# Reshaping a minibinder against an archaeal SCP2 domain-containing protein

The binder covers a largely helical surface of an archaeal SCP2 domain-containing protein, where nonpolar side chains lie alongside several glutamates and loops bearing aromatic rings.

Target sequence: MNAEKAIKTYRQIKDGKLFGEDLEAFLDSLKFLSDNSEYAEEELYGWEKTVQVNLKDARNFYLRTDNPFDEHPKLSINYGDKKSPDTIIISDVDTFTGIICGRAQGFTGSREFRVEGDGTQAGIFFMLLRLIGQEFTEQKRQGLR

Starting binder, 64 residues: IEELAEELRRLLRENADLLSRYVIGYFEEQLEDALANDDPEKVAFAIRIVIVMSKDKAERRRRR

The predicted pose of the binder on its target:
């Protein structure tokens, strides 16, 4: 994963064109962008929640912050299932990616989407997915001028 | 829906020093969408998230 690929994947969000086949590339990009952004560190600091994502037609994964109170907290994205997550998002992959990029809505009007546990953390989670790479993407565009 | 919109705007203004510019922009966009679609439940949910995030951010600031 490199800056050019990560920026390309993140642009798909703004264009509403993140699809189920893009999910694994998006997660790789998200990890890269979170490791290279001061804004990402600001949002991850002190975030102690674990969000499990159970997909009907793709690999399950869960997301948390490694060492949330260290100087440089890191996003941890892991395939599989975490014991006792704070929130479980249940979806098919196309609905999940659609919610990320704004093509679909998660909490109303969707039969393919459900949340167990802390629903407020699900909202925070989707917001983080959209925002965590935004600073890096904006800085790289300006740097190329 | 207008009362909820004003409450969300107030919360964003009151917590502007705790929330990043990116987070504020996100919720302003969510509010505009909710108003365009007459979706008061979306505004109410956004209010709940902002309250939780603001409390979390204040707690994190105290721990630094």
């Amino acid at each position: 994963m490199n800056a050019e690929k990560a920026i390309k994947t993140y642009r798909q969000i703004k264009d509403g064109k993140l699809f189920g086949e893009d999910l694994e590339a998006f997660l790789d990009s998200l990890k890269f962008l979170s490791d290279n952004s001061e804004y990402a560190e600001e949002e991850l600091y002190g975030w102690e929640k674990t969000v499990q994502v159970n997909l009907k037609d793709a690999r399950n994964f869960y997301l948390r912050t490694d060492n949330p109170f260290d100087e440089h907290p890191k996003l941890s994205i892991n395939y599989g299932d975490k014991k006792s997550p704070d929130t479980i998002i249940i979806s098919d992959v196309d609905t999940f990616t659609g919610i990320i990029c704004g093509r679909a809505q998660g909490f109303t009007g969707s039969r393919e989407f459900r949340v167990e546990g802390d629903g407020t953390q699900a909202g925070i989670f989707f917001m983080l997915l959209r925002l965590i790479g935004q600073e890096f993407t904006e800085q790289k565009r300006q740097g190329l001028r | 829906i207008e009362e909820l919109a004003e409450e969300l705007r107030r919360l964003l203004r009151e917590n502007a020093d705790l929330l990043s510019r990116y987070v504020i922009g996100y919720f302003e966009e969510q509010l505009e969408d909710a108003l365009a679609n007459d979706d008061p439940e979306k505004v109410a949910f956004a209010i709940r998230i902002v309250i939780v995030m603001s409390k979390d951010k204040a707690e994190r600031r105290r721990r630094r």

The binder's second helix lies over the target's Met127 and Leu131. Its third helix runs past the target's Phe107, Thr120 and Ile124 toward Glu42, Glu43, Tyr45 and Phe69. All structures and outcomes here come from comparing computed models, and nothing is measured. Each candidate is made from the best design so far, called the parent.

## 1. M53L

On this prediction, M53L would make binding stronger. In the binder's third helix, leucine touches the same target residues as methionine, Ile124 and Met127, so the contacts alone don't explain the gain. A less flexible side chain may settle more readily on this nonpolar patch. This candidate becomes the parent.

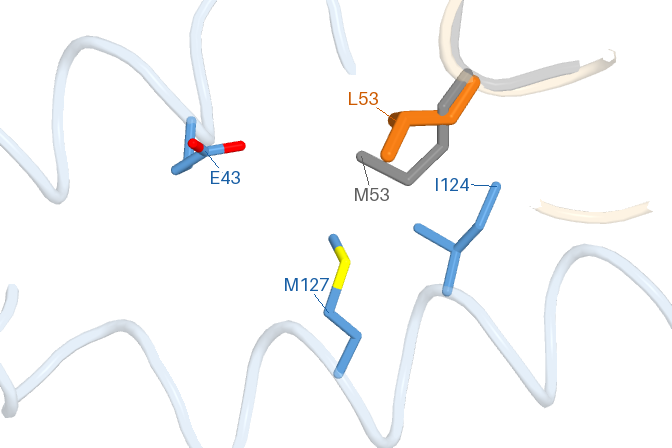
M53L beside target Glu43, Ile124 and Met127, with the old side chain gray, the new one orange and target residues blue. The close-ups each come from a single predicted structure, whose polar contacts are dashed; a bond that most other predictions lack is treated as absent in the text.

## 2. R64V

The R64V variant is predicted to be less able to bind the target. The binder's terminal arginine forms a salt bridge with target Glu42 and rests against Tyr45. Valine, short and uncharged, keeps no lasting contact, which probably accounts for the loss. Arg64 stays.

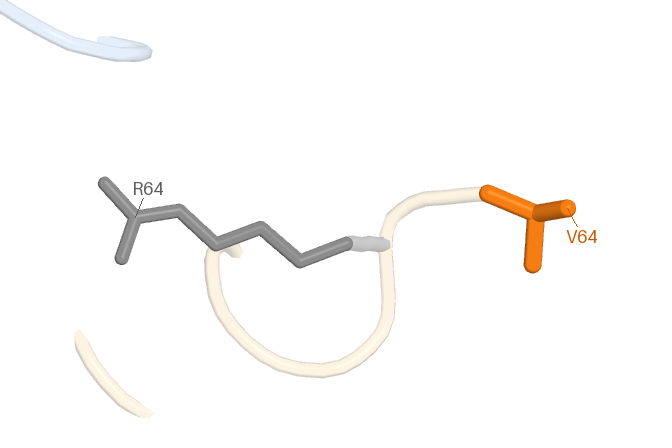
R64V, with the old binder laid onto the new pose and no target residue close enough to draw.

## 3. Y22H, V23W and R60F

With Y22H, V23W and R60F, affinity is expected to decrease. In the second helix, His22 hydrogen-bonds to target Gln134 and Glu135 but gives up tyrosine's contacts with Leu131 and Glu138, while Trp23 adds target Glu43 and Leu128. In the third, Phe60 cannot make arginine's hydrogen bonds to the target backbone at Glu43 and Tyr45.

Contacts shift elsewhere too, with binder Leu53 losing target Met127. No single mutation can be blamed, and the parent stands.

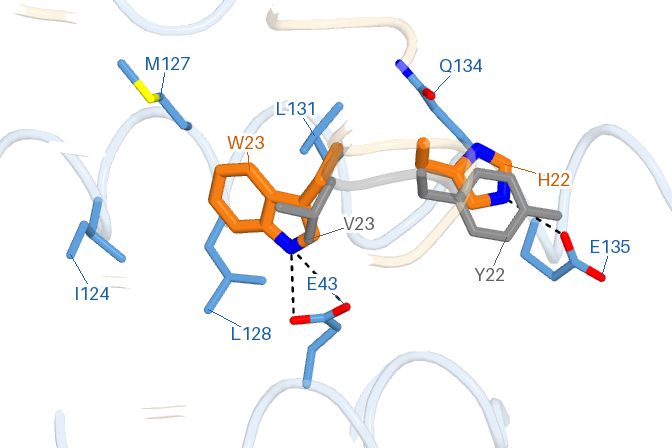
Y22H and V23W among target Glu43, Met127, Leu128, Leu131, Gln134 and Glu135.

## 4. Y22N and I49R

Y22N with I49R would make binding much weaker, as modelled. In the parent, Tyr22 spreads over target Tyr39, Leu131 and their neighbours, and Ile49 sits on target Gly123. The candidate cannot be placed reliably, so its contacts are unknown. Forcing a long, charged arginine against the target helix is a plausible cause, though losing the ring may matter too. Both are dropped.

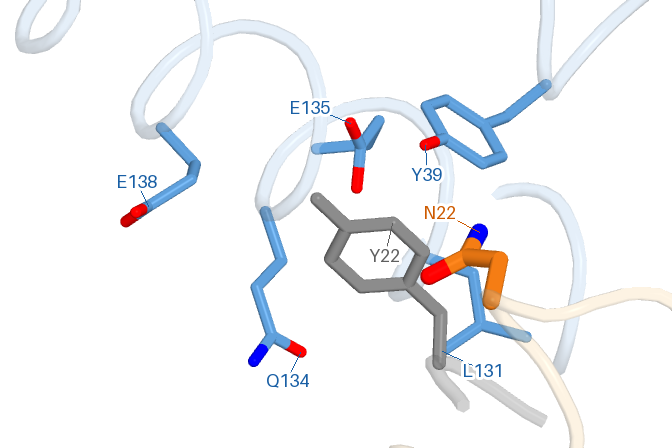
Y22N with target Tyr39, Leu131, Gln134, Glu135 and Glu138.

## 5. Y26A, F27N and V52S

Y26A, F27N and V52S are predicted to leave the binder far less able to bind. The parent's two second-helix rings both cover target Met127, with Tyr26 also reaching Arg130 and Leu131, while binder Val52 meets target Thr120. No dependable bound arrangement emerges for the candidate, presumably because so much nonpolar surface disappears at once. The parent is kept.

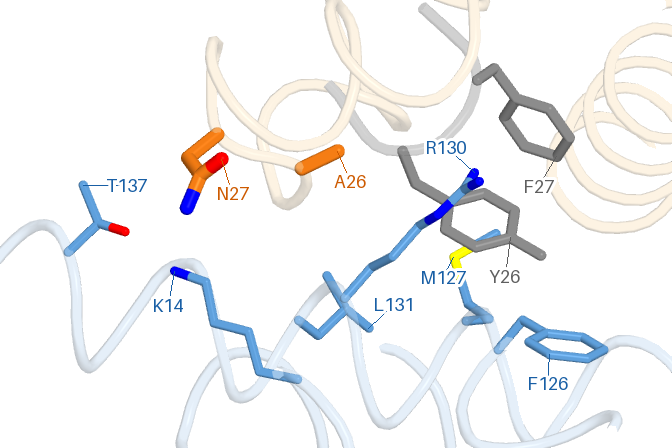
Y26A and F27N near target Phe126, Met127, Arg130 and Leu131.

## 6. D17G, L53M and R60E

After D17G, L53M and R60E, computed affinity falls sharply. Binder position 17 has no stable target contact either way, although glycine may loosen the first helix. Met53 undoes the earlier gain. Glu60 still touches target Tyr45 but loses the backbone hydrogen bonds and brings negative charge toward an acidic region. All three could contribute, and none is retained.

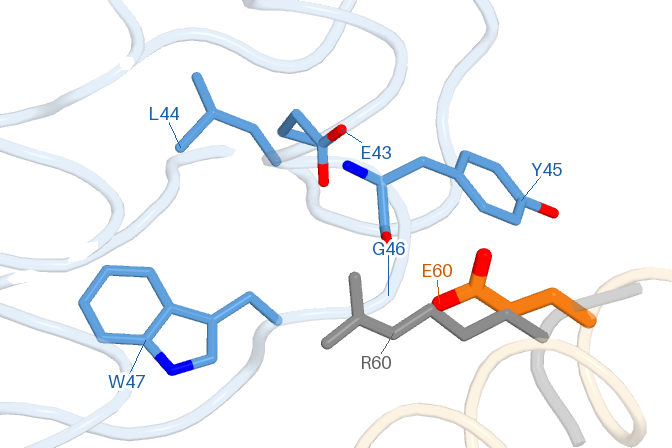
R60E beside the target stretch from Glu43 to Trp47.

## 7. Y22Q and R60A

On this prediction, Y22Q with R60A would strengthen binding. Gln22 keeps contact with target Tyr39 and Leu131 and hydrogen-bonds to Glu135 instead of Glu138. Ala60 retains only target Tyr45, but binder Lys57 moves its backbone hydrogen bond from target Glu42 to Glu43, one of arginine's former partners.

Neither large side chain appears indispensable, though we cannot tell which mutation brings the gain. Both pass into the new parent.

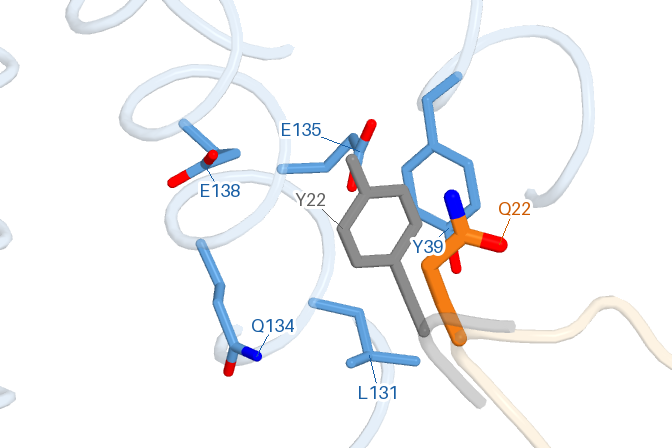
Y22Q with target Tyr39, Leu131, Gln134, Glu135 and Glu138.

## 8. A60F

The A60F variant is expected to bind less well. The ring reaches beyond target Tyr45 to Gly46 and Phe69, yet binder Leu53 loses target Ile124, and binder Lys57 its bond to the backbone of target Glu43. Rigid bulk here may nudge the third helix out of place, consistent with Leu53 also losing a contact in candidate 3. Ala60 stays.

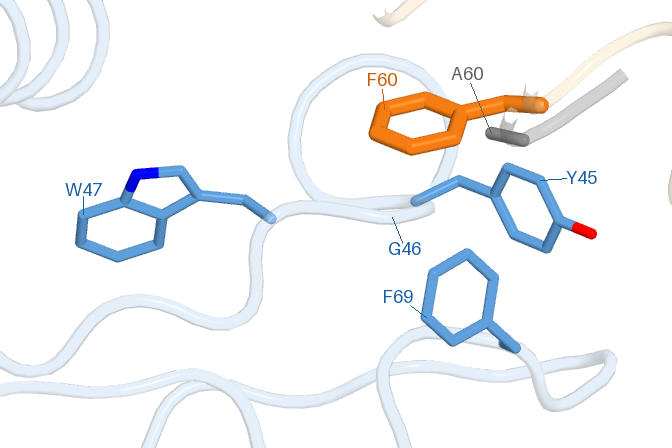
A60F beside target Tyr45, Gly46, Trp47 and Phe69.

## 9. R63E and R64K

With R63E and R64K, predicted affinity drops steeply. These last two binder residues still touch target Phe69 and Tyr45 respectively, so packing offers little explanation. Reversing a charge near the target's glutamates could be costly, but that cannot be separated from the effect of lysine. Both arginines remain.

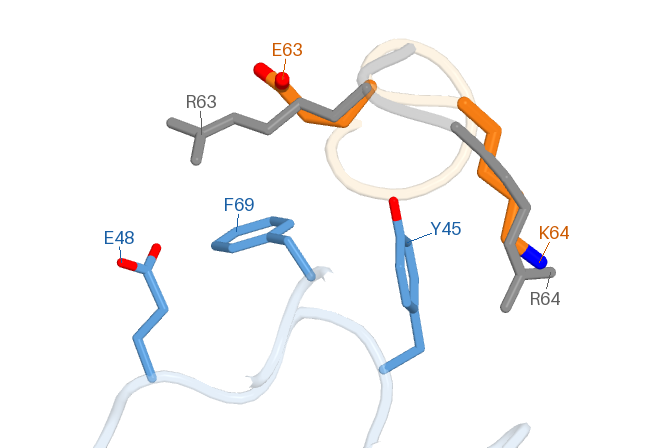
R63E and R64K with target Tyr45, Glu48 and Phe69.

## 10. V23Y, D33T and V52P

V23Y, D33T and V52P would make binding far weaker in the model. Tyr23 adds target Glu43 and Leu131 to valine's Met127 contact, and Thr33 loses only a glancing touch on target Gln105. Pro52 still meets target Thr120, but proline lacks the backbone NH that a helix needs. Distortion of the third helix would fit the contacts lost by binder Lys42, Phe45 and Leu53, although crowding by Tyr23 is also possible. The parent is unchanged.

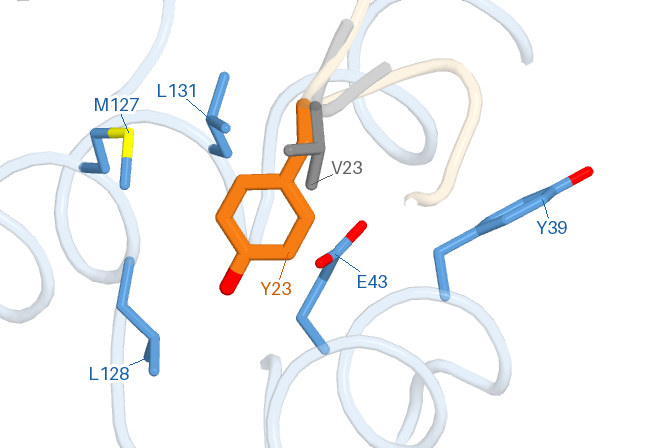
V23Y among target Tyr39, Glu43, Met127, Leu128 and Leu131.

## 11. F27W, I49V and D56R

F27W, I49V and D56R are predicted to leave the binder better able to bind. Trp27 stays on target Met127, and Val49 on target Thr120 and Gly123. Where Asp56 only grazes target Gln121, Arg56 reaches from the third helix to hydrogen-bond with the target's Glu43 backbone and lie against Gly46 and Trp47.

A long, positive side chain should suit this acidic region, but the gain belongs to the three together. This candidate becomes the parent.

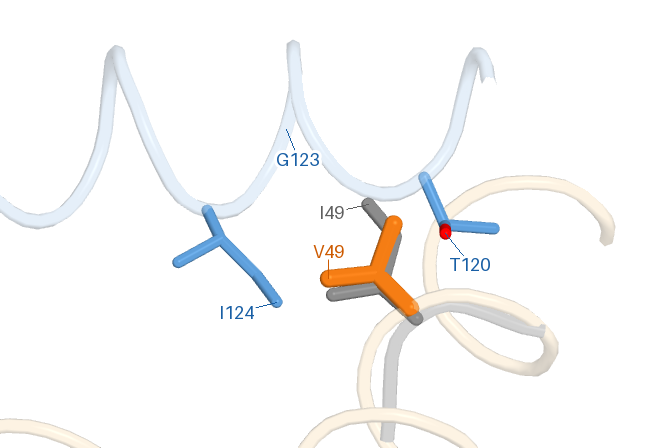
I49V beside target Thr120, Gly123 and Ile124.

## 12. R63K

With R63K, affinity is expected to stay about where it is. Lysine rests on target Phe69 as arginine does, and binder Asp33 gains a hydrogen bond to target Gln105 without evident benefit. Either long, positive side chain seems to serve. The parent keeps Arg63.

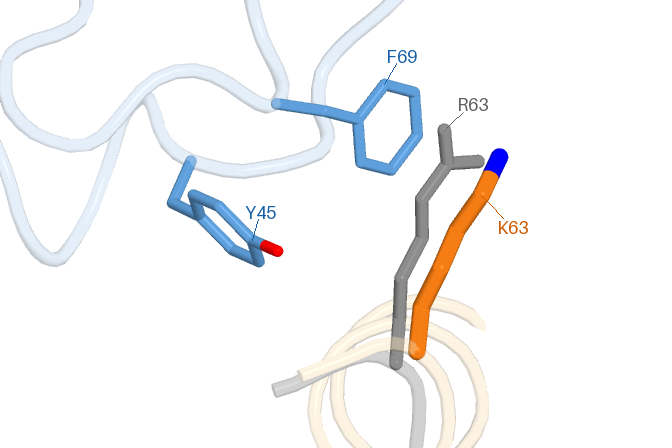
R63K with target Tyr45 and Phe69.

## 13. V52G

On this prediction, V52G would weaken binding. Glycine loses valine's contact with target Thr120, and binder Phe45 parts from that threonine as well. Lost packing and a more flexible third helix are both likely costs. Val52 is retained.

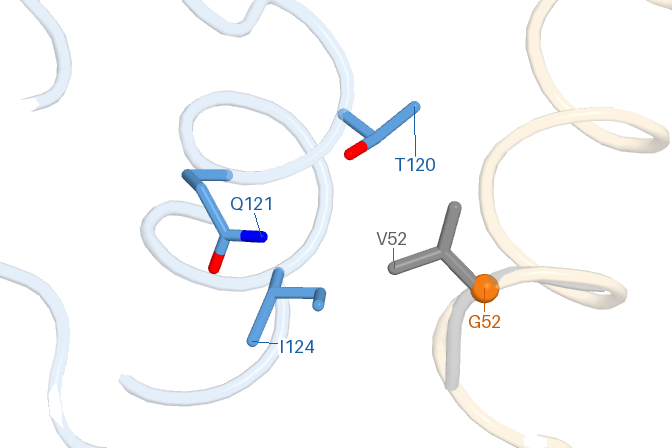
V52G near target Thr120, Gln121 and Ile124.

## 14. D39K

The D39K variant is computed to bind about as well as the parent. In the loop before the binder's third helix, Asp39 hydrogen-bonds to target Thr108, whereas lysine finds no regular partner. That bond seems worth little, perhaps because water can replace it. The mutation is not adopted.

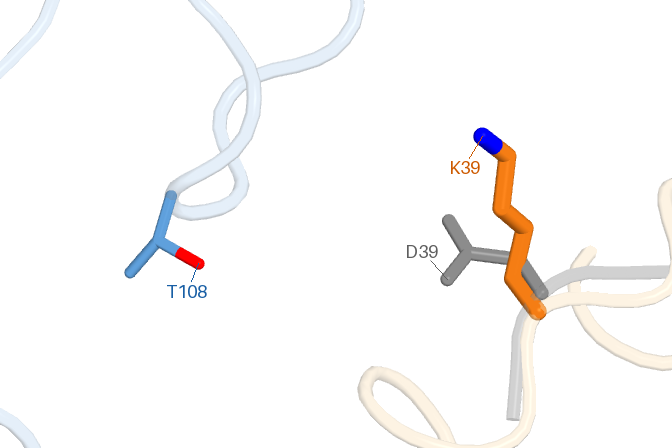
D39K beside target Thr108.

## 15. K42S

After K42S, predicted affinity is essentially unchanged. Early in the third helix, serine gives up lysine's hydrogen bond to target Gln105 and merely brushes Phe107. Binder Asp39 and Phe45 also lose their contacts with target Thr108 and Phe107, respectively, again suggesting that this target loop contributes little. Lys42 stays.

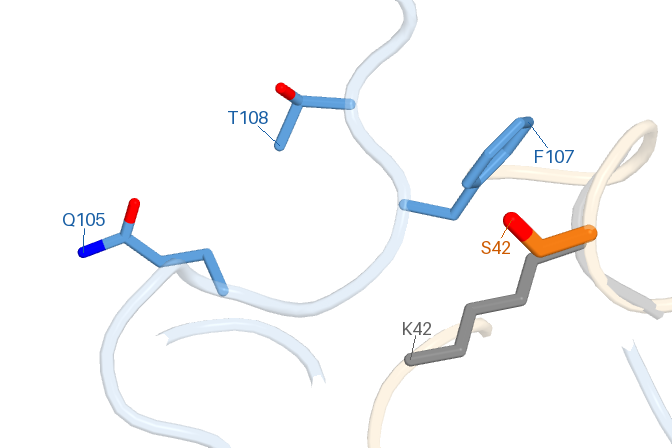
K42S with target Gln105, Phe107 and Thr108.

## 16. Y26S, K42A and R63F

Y26S, K42A and R63F would greatly weaken binding, as modelled. Ser26 keeps target Leu131 but loses Met127 and Arg130. Ala42 forfeits the bond to target Gln105, and Phe63 remains on target Phe69. Since binder position 42 tolerates serine, suspicion falls on the missing ring at 26 and the missing charge at 63. None is carried forward.

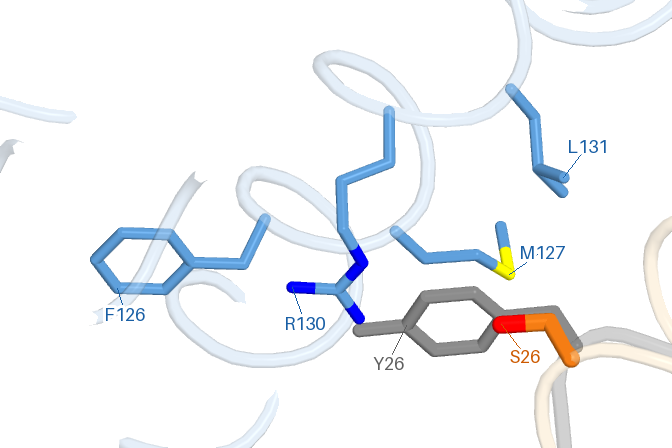
Y26S beside target Phe126, Met127, Arg130 and Leu131.

## 17. S20F and V23I

S20F with V23I is predicted to leave the binder much less able to bind. In the parent, Ser20 hydrogen-bonds to target Glu43 from the loop before the second helix, and Val23 touches target Met127. The candidate's placement is too uncertain to read contacts from. Added bulk may crowd this corner, and phenylalanine cannot replace serine's hydrogen bond. The parent stands.

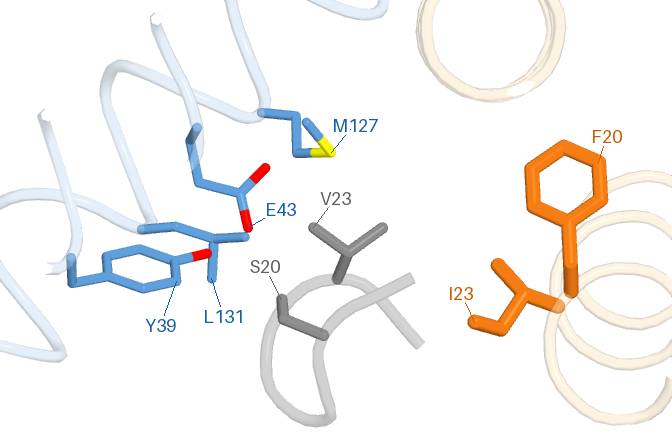
S20F and V23I, with the variant laid onto the earlier design's pose, near target Tyr39, Glu43, Met127 and Leu131.

## The final design

The best design is candidate 11, carrying Y22Q, F27W, I49V, M53L, D56R and R60A. Its interface is modelled with confidence, and it is predicted to bind far better than the starting binder.

Final sequence: IEELAEELRRLLRENADLLSRQVIGYWEEQLEDALANDDPEKVAFAIRVVIVLSKRKAEARRRR

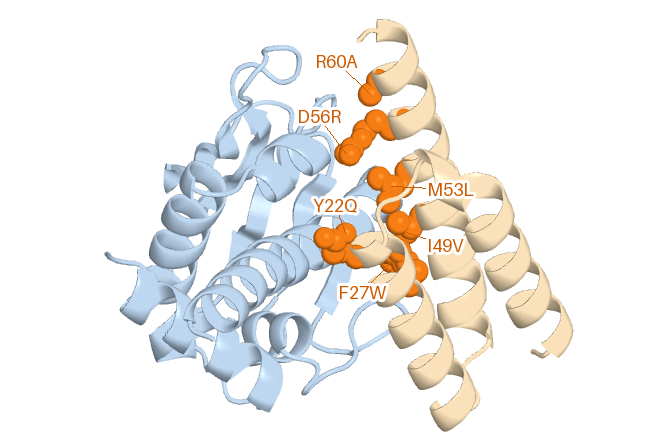
The final complex, with the target pale blue, the binder pale orange and side chains that differ from the start as orange spheres.

## What this target wants from a binder

The predictions favor a nonpolar face against the target helix running through Thr120, Gly123, Ile124, Met127 and Leu131. The binder supplies it with aromatic rings at 26, 27 and 45 and compact aliphatic side chains at 23, 49, 52 and 53. Single mutations support leucine over methionine at 53 and valine over glycine at 52. The other preferences are inferred from combinations, and Phe45 is untested.

Around that face, the favored design offers polar Ser20 and Gln22 to target glutamates. It meets the target's Glu42 to Trp47 stretch and Phe69 with long, positive side chains at 56, 57, 63 and 64, with a small residue at 60. Binder positions 39 and 42 each tolerate losing their hydrogen bond.

The predictions disfavor phenylalanine at 60, valine at 64 and glycine at 52. Less directly, combined mutations warn against extra bulk at 20 and 23, small replacements for the rings at 26 and 27, arginine at 49, proline at 52 and acidic residues at 60 or 63.